Biochemist: The target is the putative nucleotidase BH1399 from Halalkalibacterium halodurans.

Target sequence: MTVRKQKRFGLDIDGTVTDPATFLPYLNEQFQKTLTLEDITDYDLTKSLGITSEEFWKWMEQHEQTIYKQAKKADGVDQVLEEWKQEHELIYITARASHLEEITKNWFEQQNLPFHHIELVGKHDKIEAIRTHEIDIFFEDKHDNAVAIAETFAIPVILMDTPYNRLPTPANVVRINHWTEAKAWVDEWLKRSGF

Starting minibinder: MDFGKEIIAEKAIKYLDSYSKENGLKYDKEELDKIDDPFEEIKFVLKFFKEQGLPNQKDKVFQ

Structure prediction before any mutation:
């Protein structure tokens, strides 16, 4: 006889719930490249693209909102989140600027993805939002964010493996290759946490 | 996925702050700190230099 304890899942959006390769087709077309995700070994795309910061900034400013509207889900994410939503809270905490709230909520509705809360923290770090929402486990794709969260809180941080985040991490960061693996690991963690 | 725009904005702000201190200039730091969008942060920095009559600072802003 086990009493189930509801958990609060904190989730990044871009590169975690969205396909990490989302920007590549657009960048390849604009800058006449043939990059794949495996070529992106640094979060700073200007190095991979061989372009200036100004070129990247101008392009991003003009195209970012359209790319967000048309983003694809990460493979396998929707089935996993739909199952977890039945017993747990899904709280998205994203670096997207606050004016992107409508675009972001519309994207979740369009993609038929579940959520309880979406918090857009912009350039501010996620630490305060994680504390305020009492997050029990966090999902990230960006190395610096995962490390900062793991060093601040005694919670698991699921890091969705990508070529641009293969740097050393603290012990409570769990590197995962796919949402089905994330589900397996998290479901075992839930069993340990619900007794 | 911002793939470096936060880094670009961070560097631009550091340049603004260093330049202002070295040259005895002031900018509205409270206004800048409230901006949550890297694109608007860079616009703030570029506007500052334009208002100072320094149109050739773009290369330093985007370094």
């Amino acid at each position: 006889m086990t009493v189930r304890k509801q958990k609060r899942f904190g989730l990044d959006i871009d590169g975690t719930v969205t396909d990490p390769a989302t920007f590549l087709p657009y960048l390849n077309e604009q800058f006449q490249k043939t990059l794949t995700l495996e070529d992106i070994t640094d979060y700073d795309l200007t190095k991979s693209l061989g372009i200036t910061s100004e070129e990247f900034w101008k392009w991003m400013e003009q195209h970012e909102q359209t790319i967000y509207k048309q983003a694809k889900k990460a493979d396998g994410v929707d089935q996993v989140l739909e199952e977890w939503k039945q017993e747990h809270e899904l709280i998205y905490i994203t670096a997207r600027a606050s004016h992107l709230e409508e675009i972001t909520k519309n994207w979740f509705e369009q993609q038929n993805l579940p959520f309880h809360h979406i918090e857009l923290v912009g350039k501010h770090d996620k630490i305060e939002a994680i504390r305020t929402h009492e997050i029990d486990i966090f999902f990230e794709d960006k190395h610096d964010n995962a490390v900062a969260i793991a060093e601040t809180f005694a919670i698991p941080v699921i890091l969705m493996d990508t070529p641009y985040n293969r740097l050393p991490t603290p012990a409570n960061v769990v590197r995962i290759n796919h949402w089905t693996e994330a589900k397996a690991w998290v479901d075992e963690w839930l069993k340990r946490s619900g007794f | 996925m911002d793939f470096g725009k936060e880094i670009i904005a961070e560097k631009a702000i550091k340049y603004l702050d260093s330049y202002s201190k070295e040259n005895g200039l002031k900018y509205d730091k409270e206004e800048l700190d409230k901006i949550d969008d890297p694109f608007e942060e860079i616009k703030f920095v570029l506007k500052f230099f334009k208002e100072q009559g320094l149109p050739n600072q773009k290369d330093k802003v985007f370094q």

Structural biologist: All the structures and binding effects we discuss are computed, not measured.

Biochemist: What does I7→A/S18→E do to the binder?

Structural biologist: The predicted effect is neutral, so the starting design stays. Shortening I7 in the first helix removes its contact with target D44, apparently at little cost. Position 18 has no lasting target contact as either serine or glutamate.

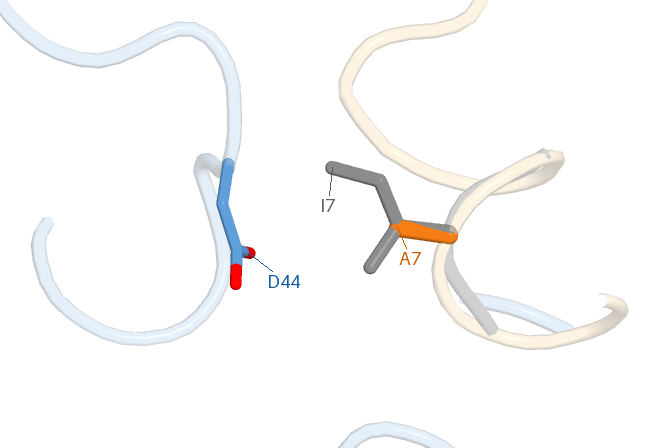
Binder I7→A beside target D44, with the old side chain gray, the new one orange and the target blue. Each close-up shows one of several predicted models, with close polar atoms joined by dashes; the discussion ignores those that don't recur across predictions.

Biochemist: And D37→I/F39→K?

Structural biologist: That scores far below the start. Binder D37, in a loop, touches target A97 and hydrogen-bonds to H99, while binder F39, in the third helix, lies against target W57, M60, E61 and E64. The new binder cannot be placed reliably. Losing the hydrogen bond or trading an aromatic ring for a charge could each be responsible.

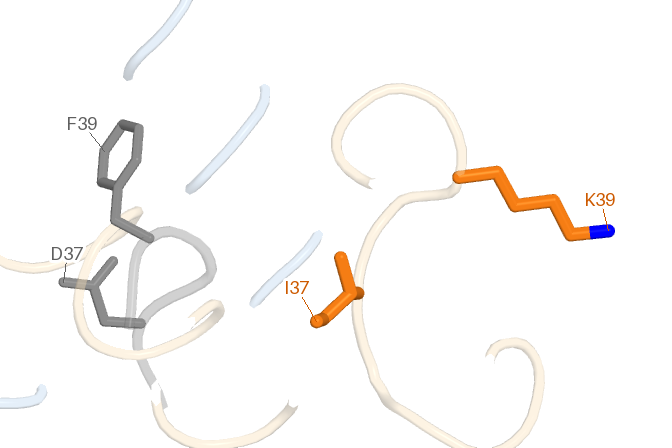
Binder D37→I/F39→K, with the old binder overlaid on the new pose and no target residue near enough to draw.

Biochemist: How does F3→E fare?

Structural biologist: It is predicted to be tolerated, without displacing the start. Binder F3 rests on the hydrophobic target residues F23 and L45. Glutamate instead contacts target Y43, hydrogen-bonding through its own backbone, and sits near the like charge of target D14. Binder M1 gains target A21, L24 and I40, which may compensate.

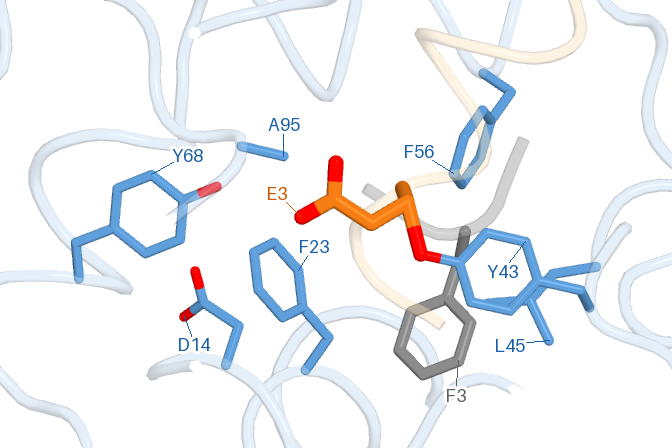
Binder F3→E among target D14, F23, Y43 and L45.

Biochemist: What about D36→I?

Structural biologist: The predicted effect is strongly negative. In the binder's loop, D36 hydrogen-bonds to both the side chain and backbone of target S98. Isoleucine still touches that region and keeps a backbone bond to target K123, but its side chain cannot accept hydrogen bonds. Binder D37 also loses its bond to target H99. This loop appears to need polar partners.

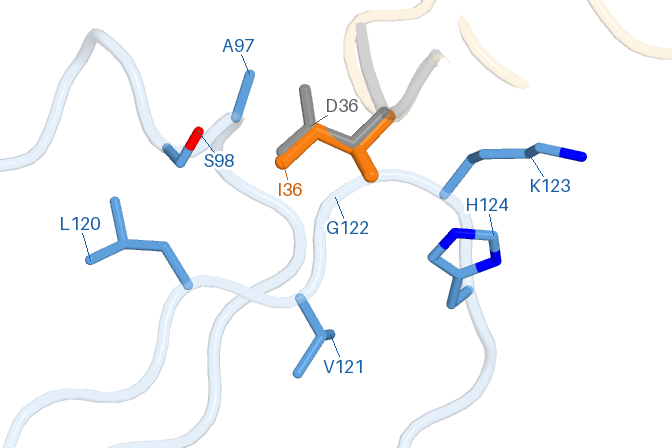
Binder D36→I with target A97, S98, K123 and H124.

Biochemist: What happens with D2→L?

Structural biologist: It scores level with the start and is not kept. Binder D2 only grazes target Y43 and M60, whereas leucine settles against target M60, E64 and Y68. The extra packing brings no predicted benefit.

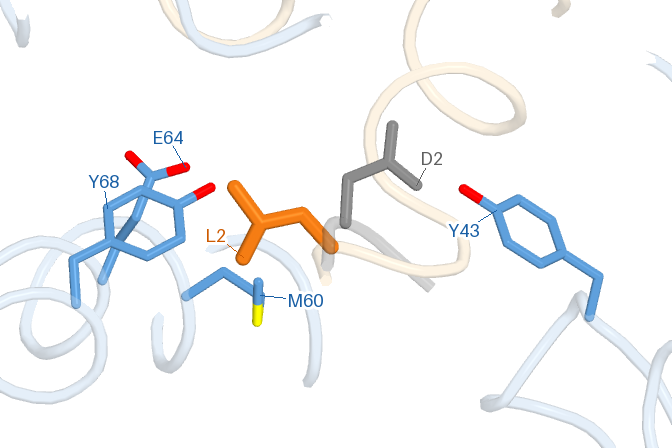
Binder D2→L near target Y43, M60, E64 and Y68.

Biochemist: And D2→W, at the same position?

Structural biologist: The predicted effect is again neutral, leaving the start in place. Tryptophan reaches a largely hydrophobic target patch that includes F23, L24, I40 and L45, and hydrogen-bonds to the backbone of target P20. Binder F3 loses target L45, however, so the two rings may compete for one surface.

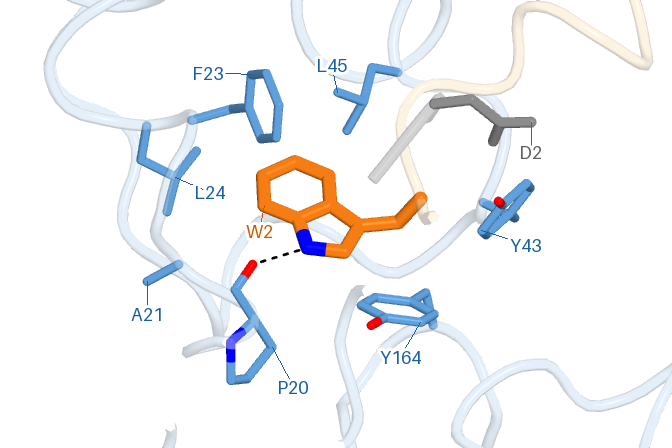
Binder D2→W among target P20, F23, L24 and L45, with the old binder overlaid on the new pose.

Biochemist: What does I42→M give?

Structural biologist: It scores above the start and becomes the best design so far. Both side chains lean on target W57 from the third helix. Binder A9 now touches that tryptophan too, although some contacts disappear, including the salt bridge from binder K43 to target E61. Flexible, unbranched methionine may let the helices fit better around the ring.

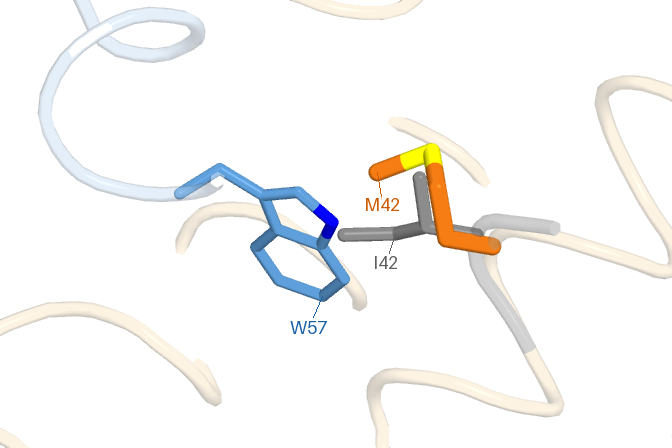
Binder I42→M against target W57.

Biochemist: With M42 in place, how about F3→W/I8→M?

Structural biologist: The pair is predicted to be tolerated, but is not carried forward. Binder W3 keeps target F23 and L45 and adds L24 and L27. Binder M8 retains the isoleucine's contacts with target S53 and W57. Both positions lose target F56, so gains and losses may cancel.

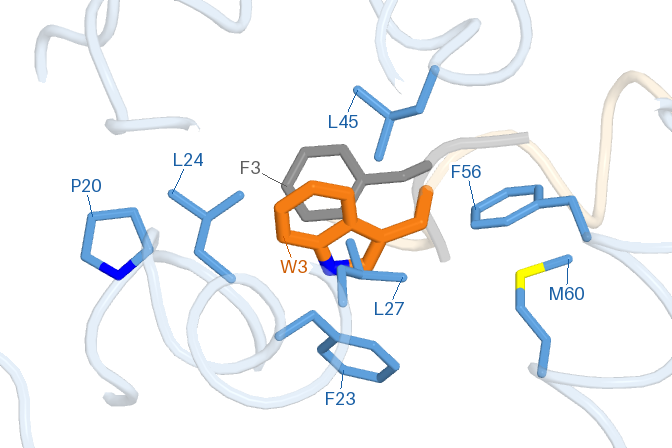
Binder F3→W among target F23, L24, L27, L45 and F56.

Biochemist: How does I13→L/S18→E compare?

Structural biologist: The predicted effect is positive, and both replacements join the best design so far. Neither of these first-helix positions holds a target contact before or after, so the contacts do not explain it. Leucine and glutamate generally favor helices more than isoleucine and serine do, which might help, but neither replacement is tested alone.

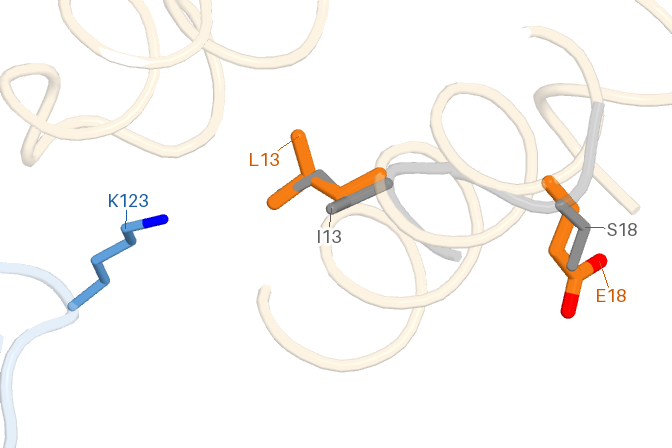
Binder I13→L/S18→E, shown with target K123.

Biochemist: What comes of F3→S/D36→K?

Structural biologist: It is predicted to be severely damaging. Binder S3 touches target F23 and M60 but gives up L45 and F56. Binder K36 keeps the backbone bond to target K123 but loses the hydrogen bonds to target S98. That echoes D36→I, although the missing ring at position 3 may contribute too.

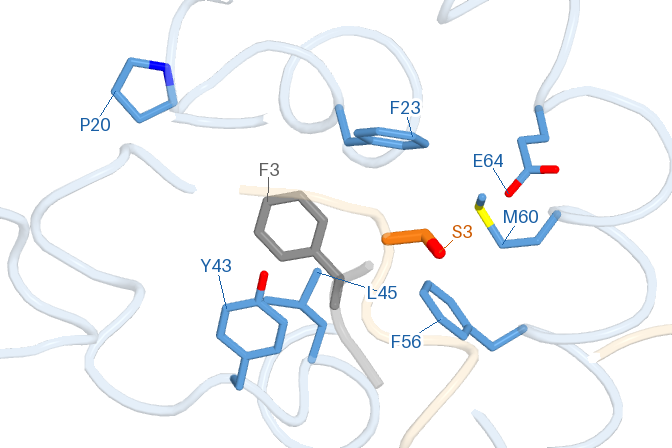
Binder F3→S near target F23, L45, F56 and M60.

Biochemist: And I7→Y/K43→R?

Structural biologist: This scores about even with the best design so far, which stands. Binder Y7 trades contact with target D44 for Y43, K142 and a hydrogen bond to D144. At binder position 43, lysine and arginine both form a salt bridge with target E61 in these models, so that chemistry changes little.

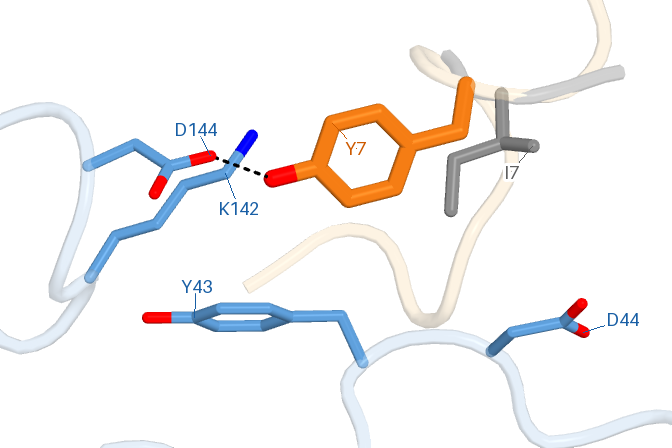
Binder I7→Y with target Y43, D44, K142 and D144.

Biochemist: What does F3→W do by itself?

Structural biologist: Its predicted effect is neutral, so phenylalanine stays. The larger ring keeps target F23 and L45 and adds P20, A21, L24 and I40, but loses target F56 and a backbone hydrogen bond to L45. There seems to be room for extra bulk here without any reward for it.

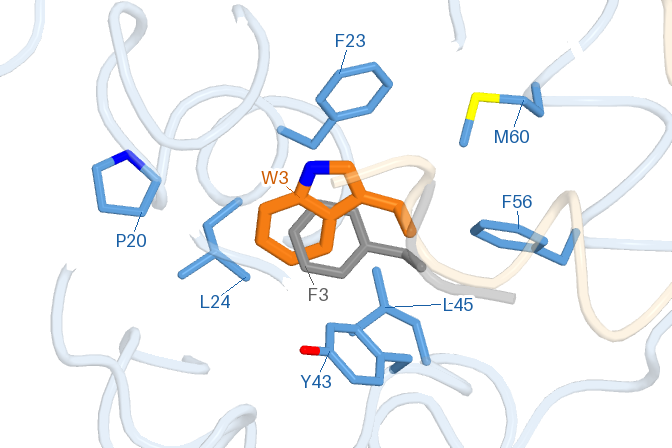
Binder F3→W among target P20, F23, L24 and L45.

Biochemist: How about E41→L?

Structural biologist: It is predicted to be tolerated, with no gain to keep. Binder E41, in the third helix, lies along target K123 and forms a salt bridge with it. Leucine preserves the packing without the charge, suggesting that this bridge is dispensable.

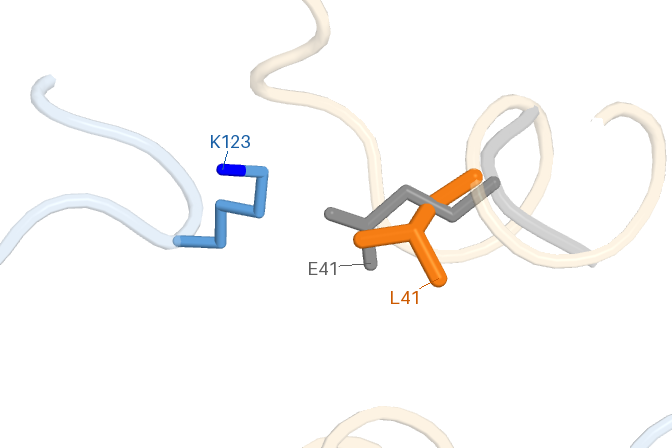
Binder E41→L beside target K123.

Biochemist: What is the outcome of G4→Y?

Structural biologist: It is predicted to be advantageous and enters the best design so far. Binder G4 offers only a backbone hydrogen bond to target Y43. Tyrosine instead lies against target D44, L45 and F56 and hydrogen-bonds to T46. Binder M1 also shifts onto target F23, L24 and L27. A ring with a polar tip plausibly suits this mix of oily and polar neighbors.

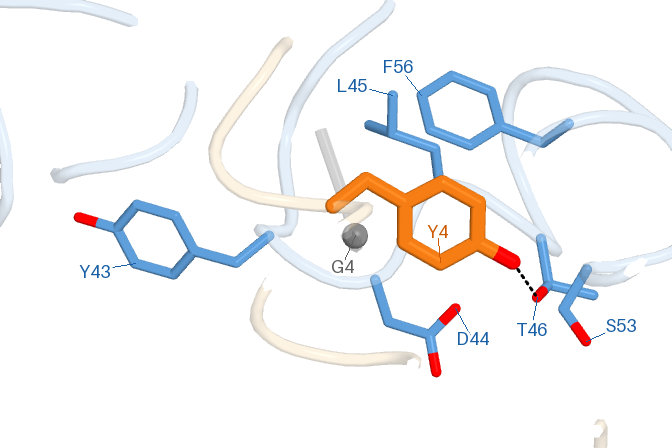
Binder G4→Y with target D44, L45, T46 and F56.

Biochemist: On that background, what about F3→S/K5→E?

Structural biologist: It scores far below the best design so far. Binder F3 now contacts target Y43, L45, K142 and Y164, and serine holds none of them. Binder K5 makes a salt bridge with target E64 and a hydrogen bond to Y68; glutamate loses both and brings a like charge near E64. Lost packing and repulsion may both matter, and this design cannot separate them.

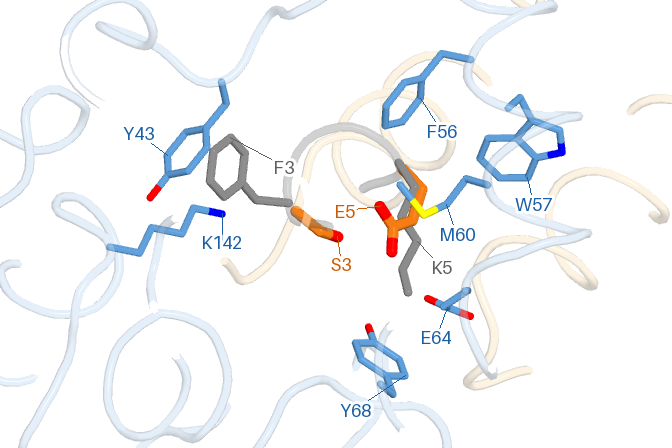
Binder F3→S/K5→E with target Y43, W57, E64, Y68 and K142.

Biochemist: And F3→D/K43→N?

Structural biologist: The predicted effect is negative. Binder D3 gains a salt bridge with target K142 but loses L45 and Y164, and binder Y4 loses its contacts with target L45 and T46. Binder K43 only brushes target E61 here, and asparagine makes no lasting contact. The disturbance around position 3 looks the likelier cause, but that is an inference.

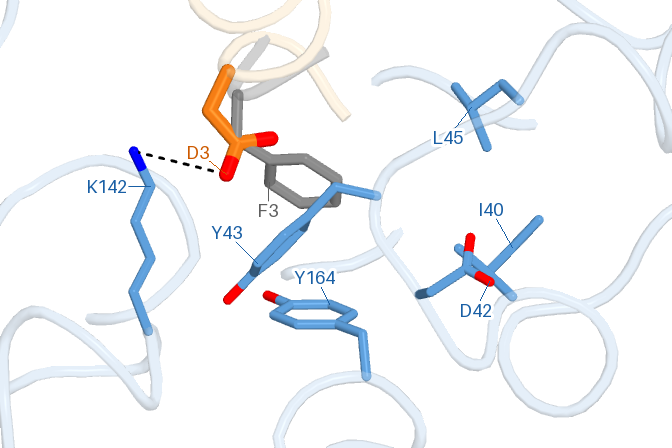
Binder F3→D near target Y43, L45, K142 and Y164.

Biochemist: Which design is best overall?

Structural biologist: The one carrying G4→Y/I13→L/S18→E/I42→M. It scores far above the start, and its interface is confidently predicted.

Final binder: MDFYKEIIAEKALKYLDEYSKENGLKYDKEELDKIDDPFEEMKFVLKFFKEQGLPNQKDKVFQ

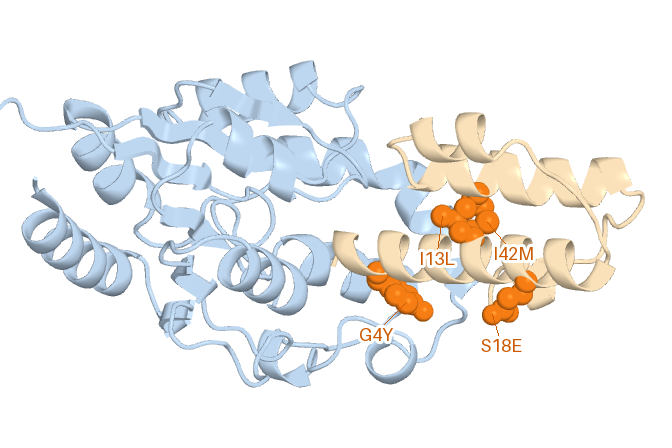
The final complex, with the target pale blue, the binder pale orange and side chains that differ from the start as orange spheres.

Biochemist: So what does this target want from a binder?

Structural biologist: The predictions favor hydrophobic side chains at the binder's N-terminal end: M1 against target F23, L24 and L27, and Y4 against target L45 and F56, with a hydrogen bond to T46. An aromatic ring at binder position 3 is a reasonable choice. Glutamate is tolerated there in the starting design, but every pair containing serine or aspartate there scores lower.

Around target W57, they favor nonpolar packing from binder I8, F39 and F62, with methionine preferred to isoleucine at 42. The favored polar contacts are binder D36 with target S98 and, less certainly, binder D37 with target H99 and binder K5 with target E64. Away from the interface, binder L13 and E18 are favored as a pair.

The clearest thing to avoid is losing the hydrogen bonds of binder D36. Paired replacements also caution against lysine at binder position 39 and an acid at position 5. More contacts alone, as at binder positions 2, 3 and 7, need not improve predicted binding.